# Tuning a nanobody against a DUF6973 protein from Hafnia

An isoleucine near the end of a helix is the landmark of this site on a DUF6973 domain-containing protein from Hafnia. The starting nanobody (VHH) meets both its side chain and its backbone, and also reaches a second helix nearby. All structures and binding changes here are a computational model's predictions, not observations.

Target: MGLLQQFDMLSESEKLFVASNPYSAPVIRFSADEATQKTIQIFGHNGHNDMSDAFRHCYFAALLSRDLGYYDALDYLNAHERFPNNPREEKRMDMANNYVGADIGQTQRPNHELAELCLKAAQGGRLVHF

Starting nanobody: QVQLVESGGGLVQAGGSLRLSCGASGTLISKNNMGWYRQASGKQRELVASILVGGSTYYADSVKGRFTISRDNAKNTVYLQMNSLKPEDTAVYYCKANNVLSKNDEAYWGQGTQVTVSS

Here is the predicted structure of the unmutated complex.
Amino acid sequence: MGLLQQFDMLSESEKLFVASNPYSAPVIRFSADEATQKTIQIFGHNGHNDMSDAFRHCYFAALLSRDLGYYDALDYLNAHERFPNNPREEKRMDMANNYVGADIGQTQRPNHELAELCLKAAQGGRLVHF
Amino acid sequence: QVQLVESGGGLVQAGGSLRLSCGASGTLISKNNMGWYRQASGKQRELVASILVGGSTYYADSVKGRFTISRDNAKNTVYLQMNSLKPEDTAVYYCKANNVLSKNDEAYWGQGTQVTVSS
């Protein structure tokens, strides 16, 4: 699922974040696309609740944390996870992986190094998936 | 510089087996999507099997159930176990590495190893 194809596709919480942080929208859009593309490249699919999903959340959060700053990234990621009908267990899992990614993003490394760190986190059991 | 060296090819009777090896240097196979391709005389090179960094595998329909790709990260080597070989499997087999964890999307090829399956 593309995260920010159009403003109308955002949840109300996401709309509030973007309205308050208008320069963040292109960063969020590019980071979501990059995270999805890298996930497919590494795993061959863009899954739901599996290791590929855990990697994608980690890497997306890492890109946002690097480019928007740790707290703004977490604010957006919290808003993103509040979409309607998001099961509580999936939200908790996704936010756990988002926190790992946000920490990784603070290393201020290029995309491919952030991706490698997130992959190592997934392979080393630091990420949550079903 | 990255080098991929294939070995294990040869002449084998139909129904037989071979194991191809691809030893890598200058890159870690754990950072690359690895693939085996083949090119029969007069035909285009085709993907036979691949193993992605994340562990997913792919097989061409013509080899499913007969060929198995695997890797040994400690030896930095990828294998293609080829069972129930047919004359149609006769080709030069190439190893390919695509480094998906680098700044540039880089691909490297081996020199190839001949597999000949006699009827």

Numbering is sequential along each chain, not by an antibody scheme.

In the binder's CDR1, K31 forms a salt bridge with target E116, and N33 hydrogen-bonds to the backbone of target Q41. In CDR2, V53 rests against that isoleucine, target I42, while G54 and S56 hydrogen-bond to the backbones of target I42 and F43. In CDR3, V100 lies against target Q41 and its backbone bonds to target K38. Binder L101 covers target A115 and E116, and binder K103 leans on target H112.

Each variant is built on and compared with the working design, the best one so far. Substitutions are always in the binder.

## 1. N33T + S56D + K103E

With N33T + S56D + K103E, predicted binding is sharply reduced, and the model cannot place the binder reliably. The original residues supplied hydrogen bonds to the target's Q41 and F43 backbones and a contact with its H112. Threonine has less reach than asparagine, and the other substitutions add negative charge, but their effects cannot be separated.

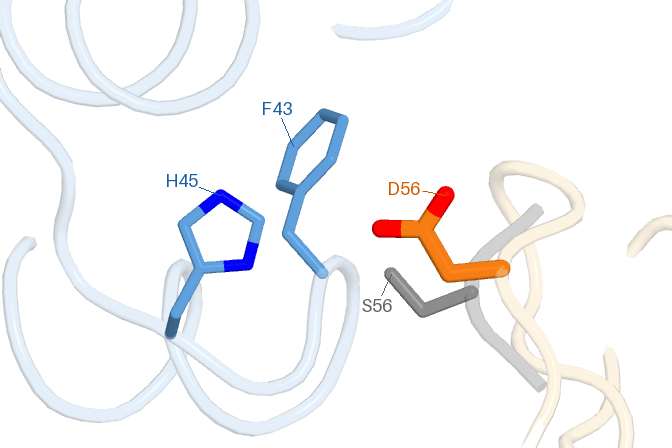
S56D near target F43 and H45, laid onto the earlier pose, with the old side chain gray, the new one orange and target residues blue. The close-ups each come from a single predicted structure, whose polar contacts are dashed; some don't hold up in repeat predictions, and the text doesn't count them.

## 2. G54D + S56N + L101I

G54D + S56N + L101I is a far poorer predicted binder, with no dependable binding geometry. Aspartate puts a charge where the binder's backbone meets hydrophobic target I42, and isoleucine reshapes the side chain lying on target A115 and E116. Either could hurt, as could replacing the serine that bonds to target F43.

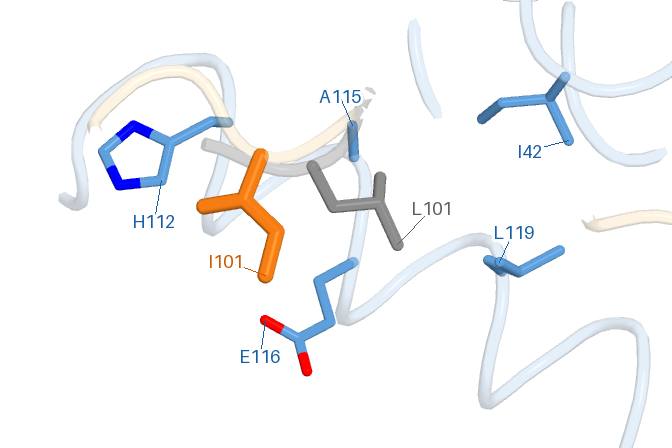
L101I laid onto the earlier pose, beside target I42, H112, A115, E116 and L119.

## 3. G54A + K103P + N104D

The modelled interface improves with G54A + K103P + N104D, which becomes the working design. Binder A54 keeps the backbone hydrogen bond to target I42 and adds packing against I42 and F43. Binder P103 touches target H112 as lysine did, while position 104 has no consistent contact before or after. A methyl group filling a small hydrophobic space is a plausible explanation, though proline may also help by stiffening CDR3.

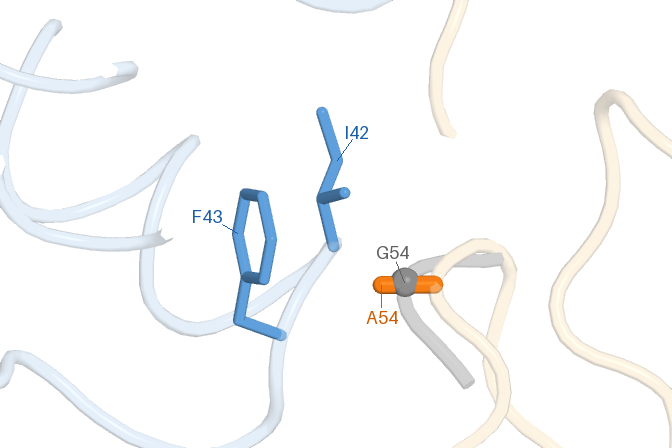
G54A next to target I42 and F43.

## 4. V100G + P103I

Predicted binding falls steeply for V100G + P103I, and no trustworthy pose emerges. Glycine removes the side chain that lay against target Q41, and isoleucine replaces the ring on target H112. Both could loosen CDR3.

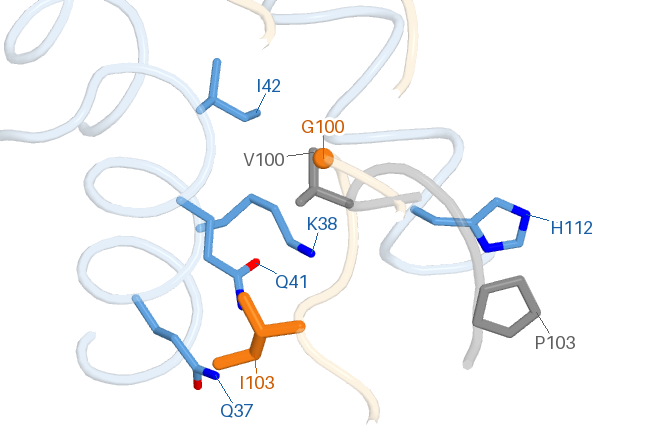
P103I and V100G laid onto the earlier pose, with target Q37, K38, Q41, I42 and H112.

## 5. A54L + S56N

A54L + S56N gives a poorer predicted binder. Binder N56 retains the bond to the target's F43 backbone. Binder L54 still contacts target I42 and F43 and now reaches L119, but its backbone bond to I42 disappears and the pose shifts. Leucine may be too bulky to let the backbones meet, although S56N could contribute.

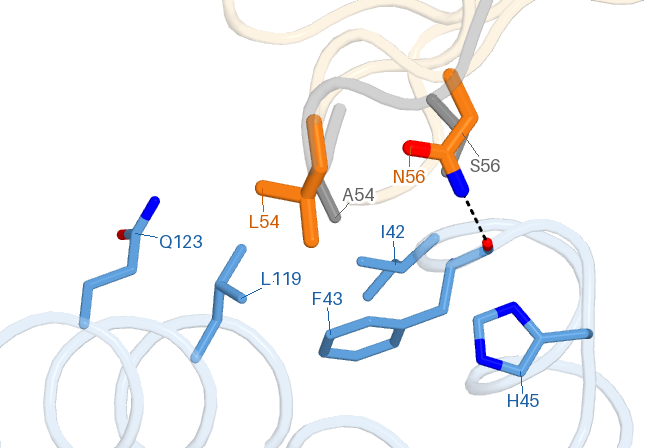
A54L and S56N with target I42, F43, H45, L119 and Q123.

## 6. V100T

On its own, V100T makes the modelled interface deteriorate severely, leaving the binder's placement uncertain. Threonine has nearly valine's shape, with a hydroxyl in place of one methyl. It could in principle keep the backbone bond to target K38, so the loss suggests that the surface against target Q41 needs to be nonpolar.

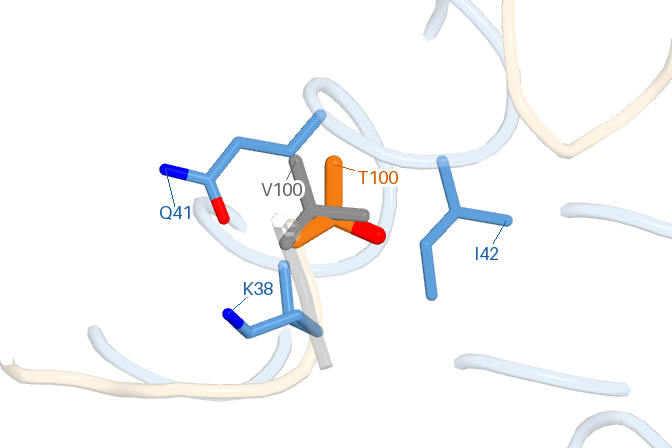
V100T laid onto the earlier pose, near target K38, Q41 and I42.

## 7. L52Y + D105N

Predicted binding is improved by L52Y + D105N, and both are carried forward. Binder L52 only grazed target residues 41 to 44, whereas tyrosine settles against I42, F43 and G44. Binder D105 hardly reached target Q41, but N105 hydrogen-bonds to both K38 and Q41. A broad ring suits the exposed helix end, and an amide can donate as well as accept hydrogen bonds, so either may account for the gain.

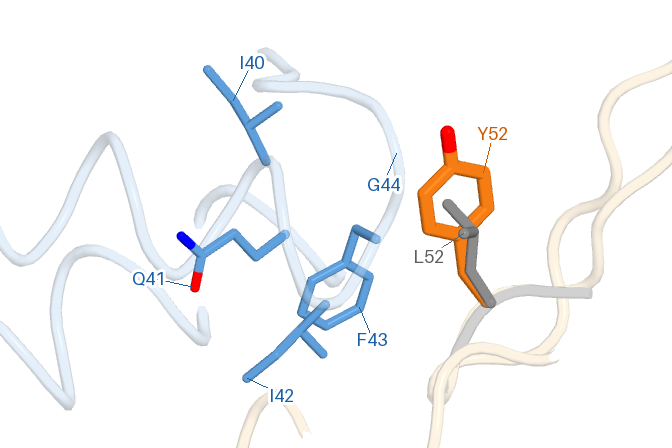
L52Y beside target I40, Q41, I42, F43 and G44.

## 8. S56L + V100T + P103T

The combination S56L + V100T + P103T is a much poorer predicted binder, without a reliable pose. Leucine lacks the hydroxyl with which serine can bond to the target's F43 backbone, and threonine replaces the proline on target H112. V100T was already very damaging alone, so this says little about the other two.

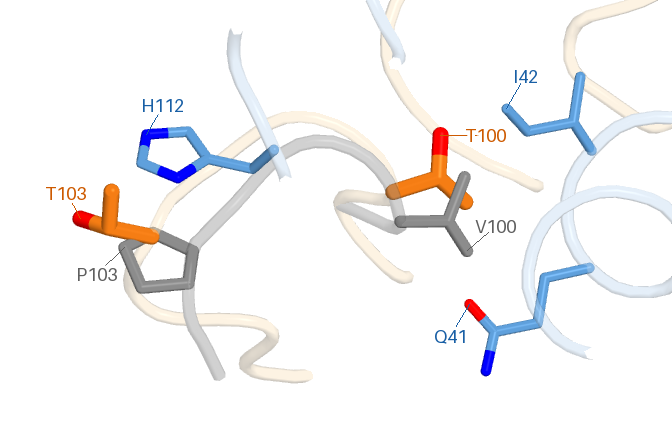
V100T and P103T laid onto the earlier pose, with target Q41, I42 and H112.

## 9. Y52P + V100F + P103F

Under Y52P + V100F + P103F, predicted binding is greatly reduced and the model settles on no convincing arrangement. Proline removes the aromatic ring from target I42, F43 and G44 and may distort CDR2. The phenylalanines may crowd target Q41 and H112, where compact residues sat before.

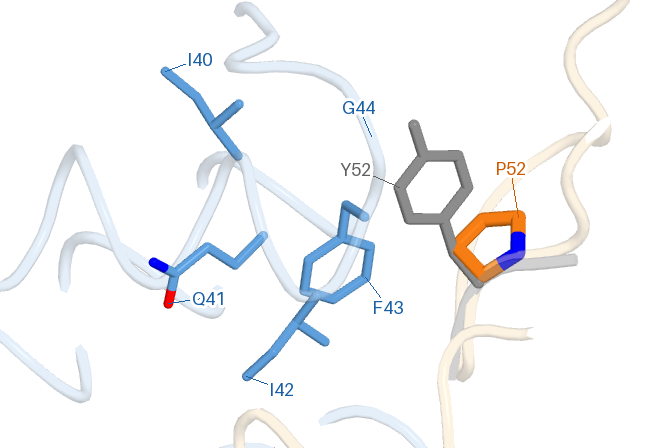
Y52P with target I40, Q41, I42, F43 and G44.

## 10. S102P + N105L

The modelled interface deteriorates badly with S102P + N105L, to the point that the pose is unreliable. Leucine's side chain cannot reproduce the hydrogen bonds from binder N105 to target K38 and Q41. Binder S102 only brushed target H112, but a proline directly before P103 could force a different loop shape.

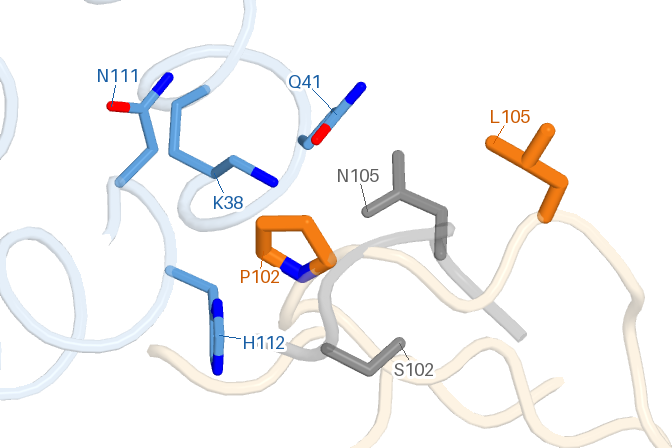
N105L and S102P laid onto the earlier pose, near target K38, Q41, N111 and H112.

## 11. L101S

L101S alone yields a far poorer predicted binder that cannot be positioned with confidence. In the working design, this leucine touches target I42, A115 and E116, spanning both helices. Serine is small and polar, so the likely cause is lost hydrophobic packing.

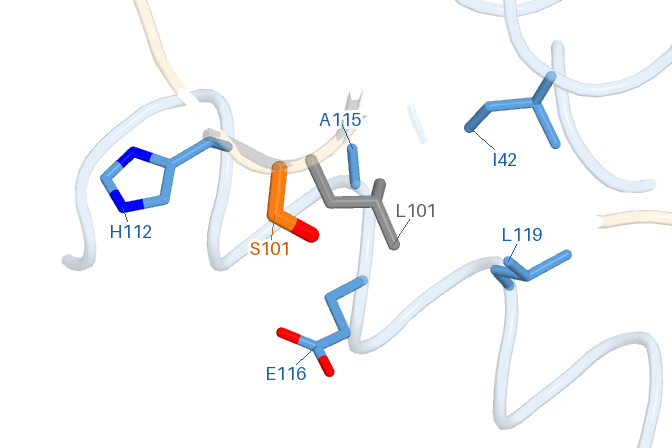
L101S laid onto the earlier pose, with target I42, H112, A115, E116 and L119.

## 12. Y52T

Predicted binding is reduced by Y52T. Threonine gains a hydrogen bond to the target's I42 backbone but gives up the packing on I42, F43 and G44. This single substitution shows that tyrosine matters, apparently because covering this surface is worth more than the new bond.

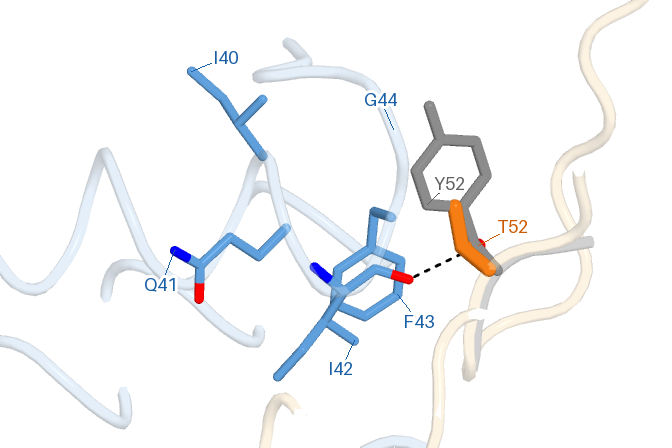
Y52T beside target I40, Q41, I42, F43 and G44.

## 13. N98Q

N98Q is a better predicted binder and joins the working design. Neither residue touches the target consistently, so the contacts do not explain the gain. An indirect effect on CDR3 shape is possible.

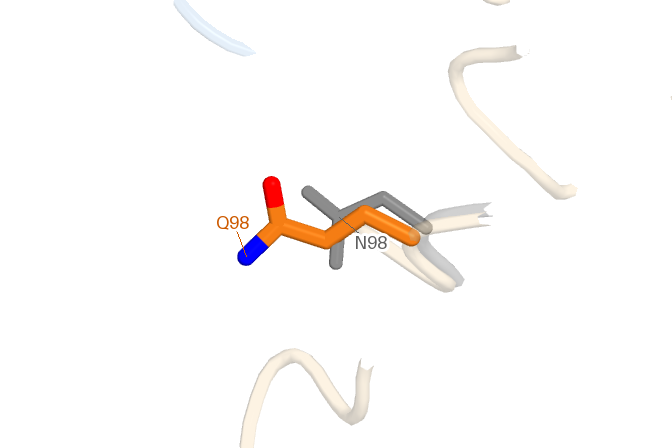
N98Q, with no target residue close enough to be drawn.

## 14. L101F + S102I

With L101F + S102I, the modelled interface deteriorates. Binder L101 now rests mainly on target A115 and E116, and phenylalanine extends this to I42 and L119. Binder I102, like serine, only skims target H112. However, binder N105 loses its hydrogen bond to target K38, suggesting that the added bulk displaces another part of CDR3.

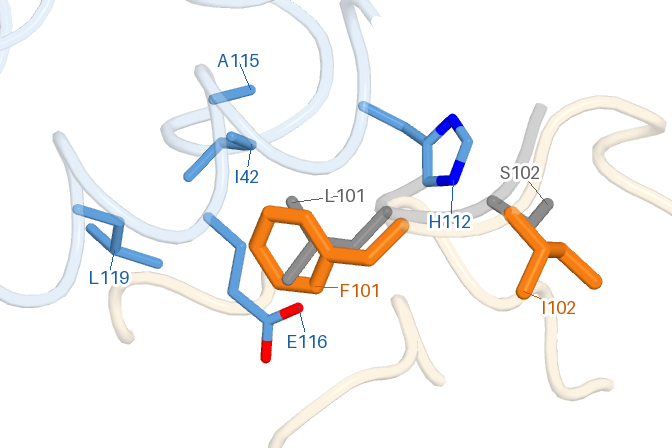
L101F and S102I with target I42, H112, A115, E116 and L119.

## 15. S102D

Predicted binding is strongly reduced for S102D. The faint contact with target H112 goes, and binder N105 again loses its bond to target K38. Since every variant replacing S102 fares worse, this serine may support the loop's shape, though only here is it changed alone.

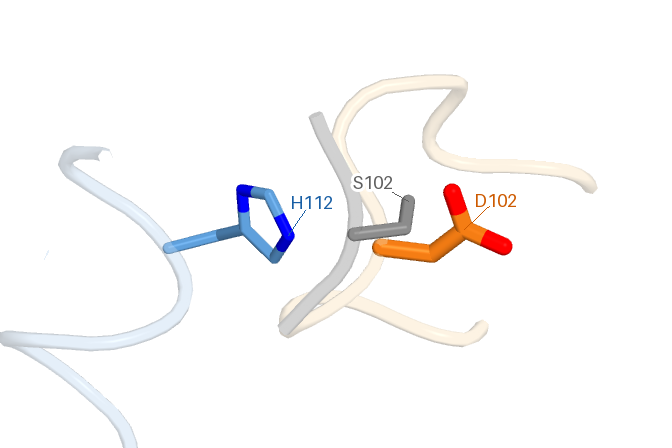
S102D near target H112.

## What this target wants from a binder

The best design is variant 13, which carries L52Y + G54A + N98Q + K103P + N104D + D105N. It is a far better predicted binder than the start, although its modelled interface is only moderately confident.

Final nanobody: QVQLVESGGGLVQAGGSLRLSCGASGTLISKNNMGWYRQASGKQRELVASIYVAGSTYYADSVKGRFTISRDNAKNTVYLQMNSLKPEDTAVYYCKAQNVLSPDNEAYWGQGTQVTVSS

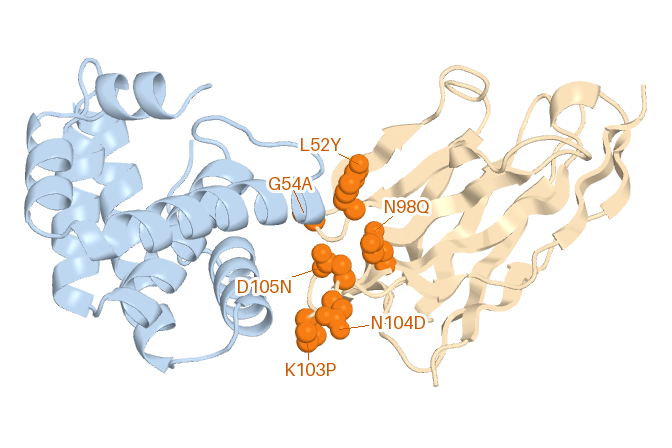
The final complex, with the target pale blue, the binder pale orange and side chains that differ from the start as orange spheres.

At the helix end around target I42, F43 and G44, the predictions favor close packing that preserves backbone hydrogen bonds. In the binder, that means a broad aromatic at 52, valine at 53 and a small alanine at 54, with N33 and S56 bonding to the target's backbone.

In CDR3, they favor compact, nonpolar V100 against target Q41, hydrophobic L101 on A115 and E116, proline at 103 on H112, and an amide at 105 for K38. Binder S102 and Q98 are worth keeping despite little or no contact. Binder K31 retains its salt bridge to target E116, but was never varied.

The clearest things to avoid are polar replacements at binder 100 and 101, threonine at 52 and aspartate at 102. Extra bulk at 54 or 101 also looks risky: those variants reach target L119, but lose a hydrogen bond and have reduced predicted binding.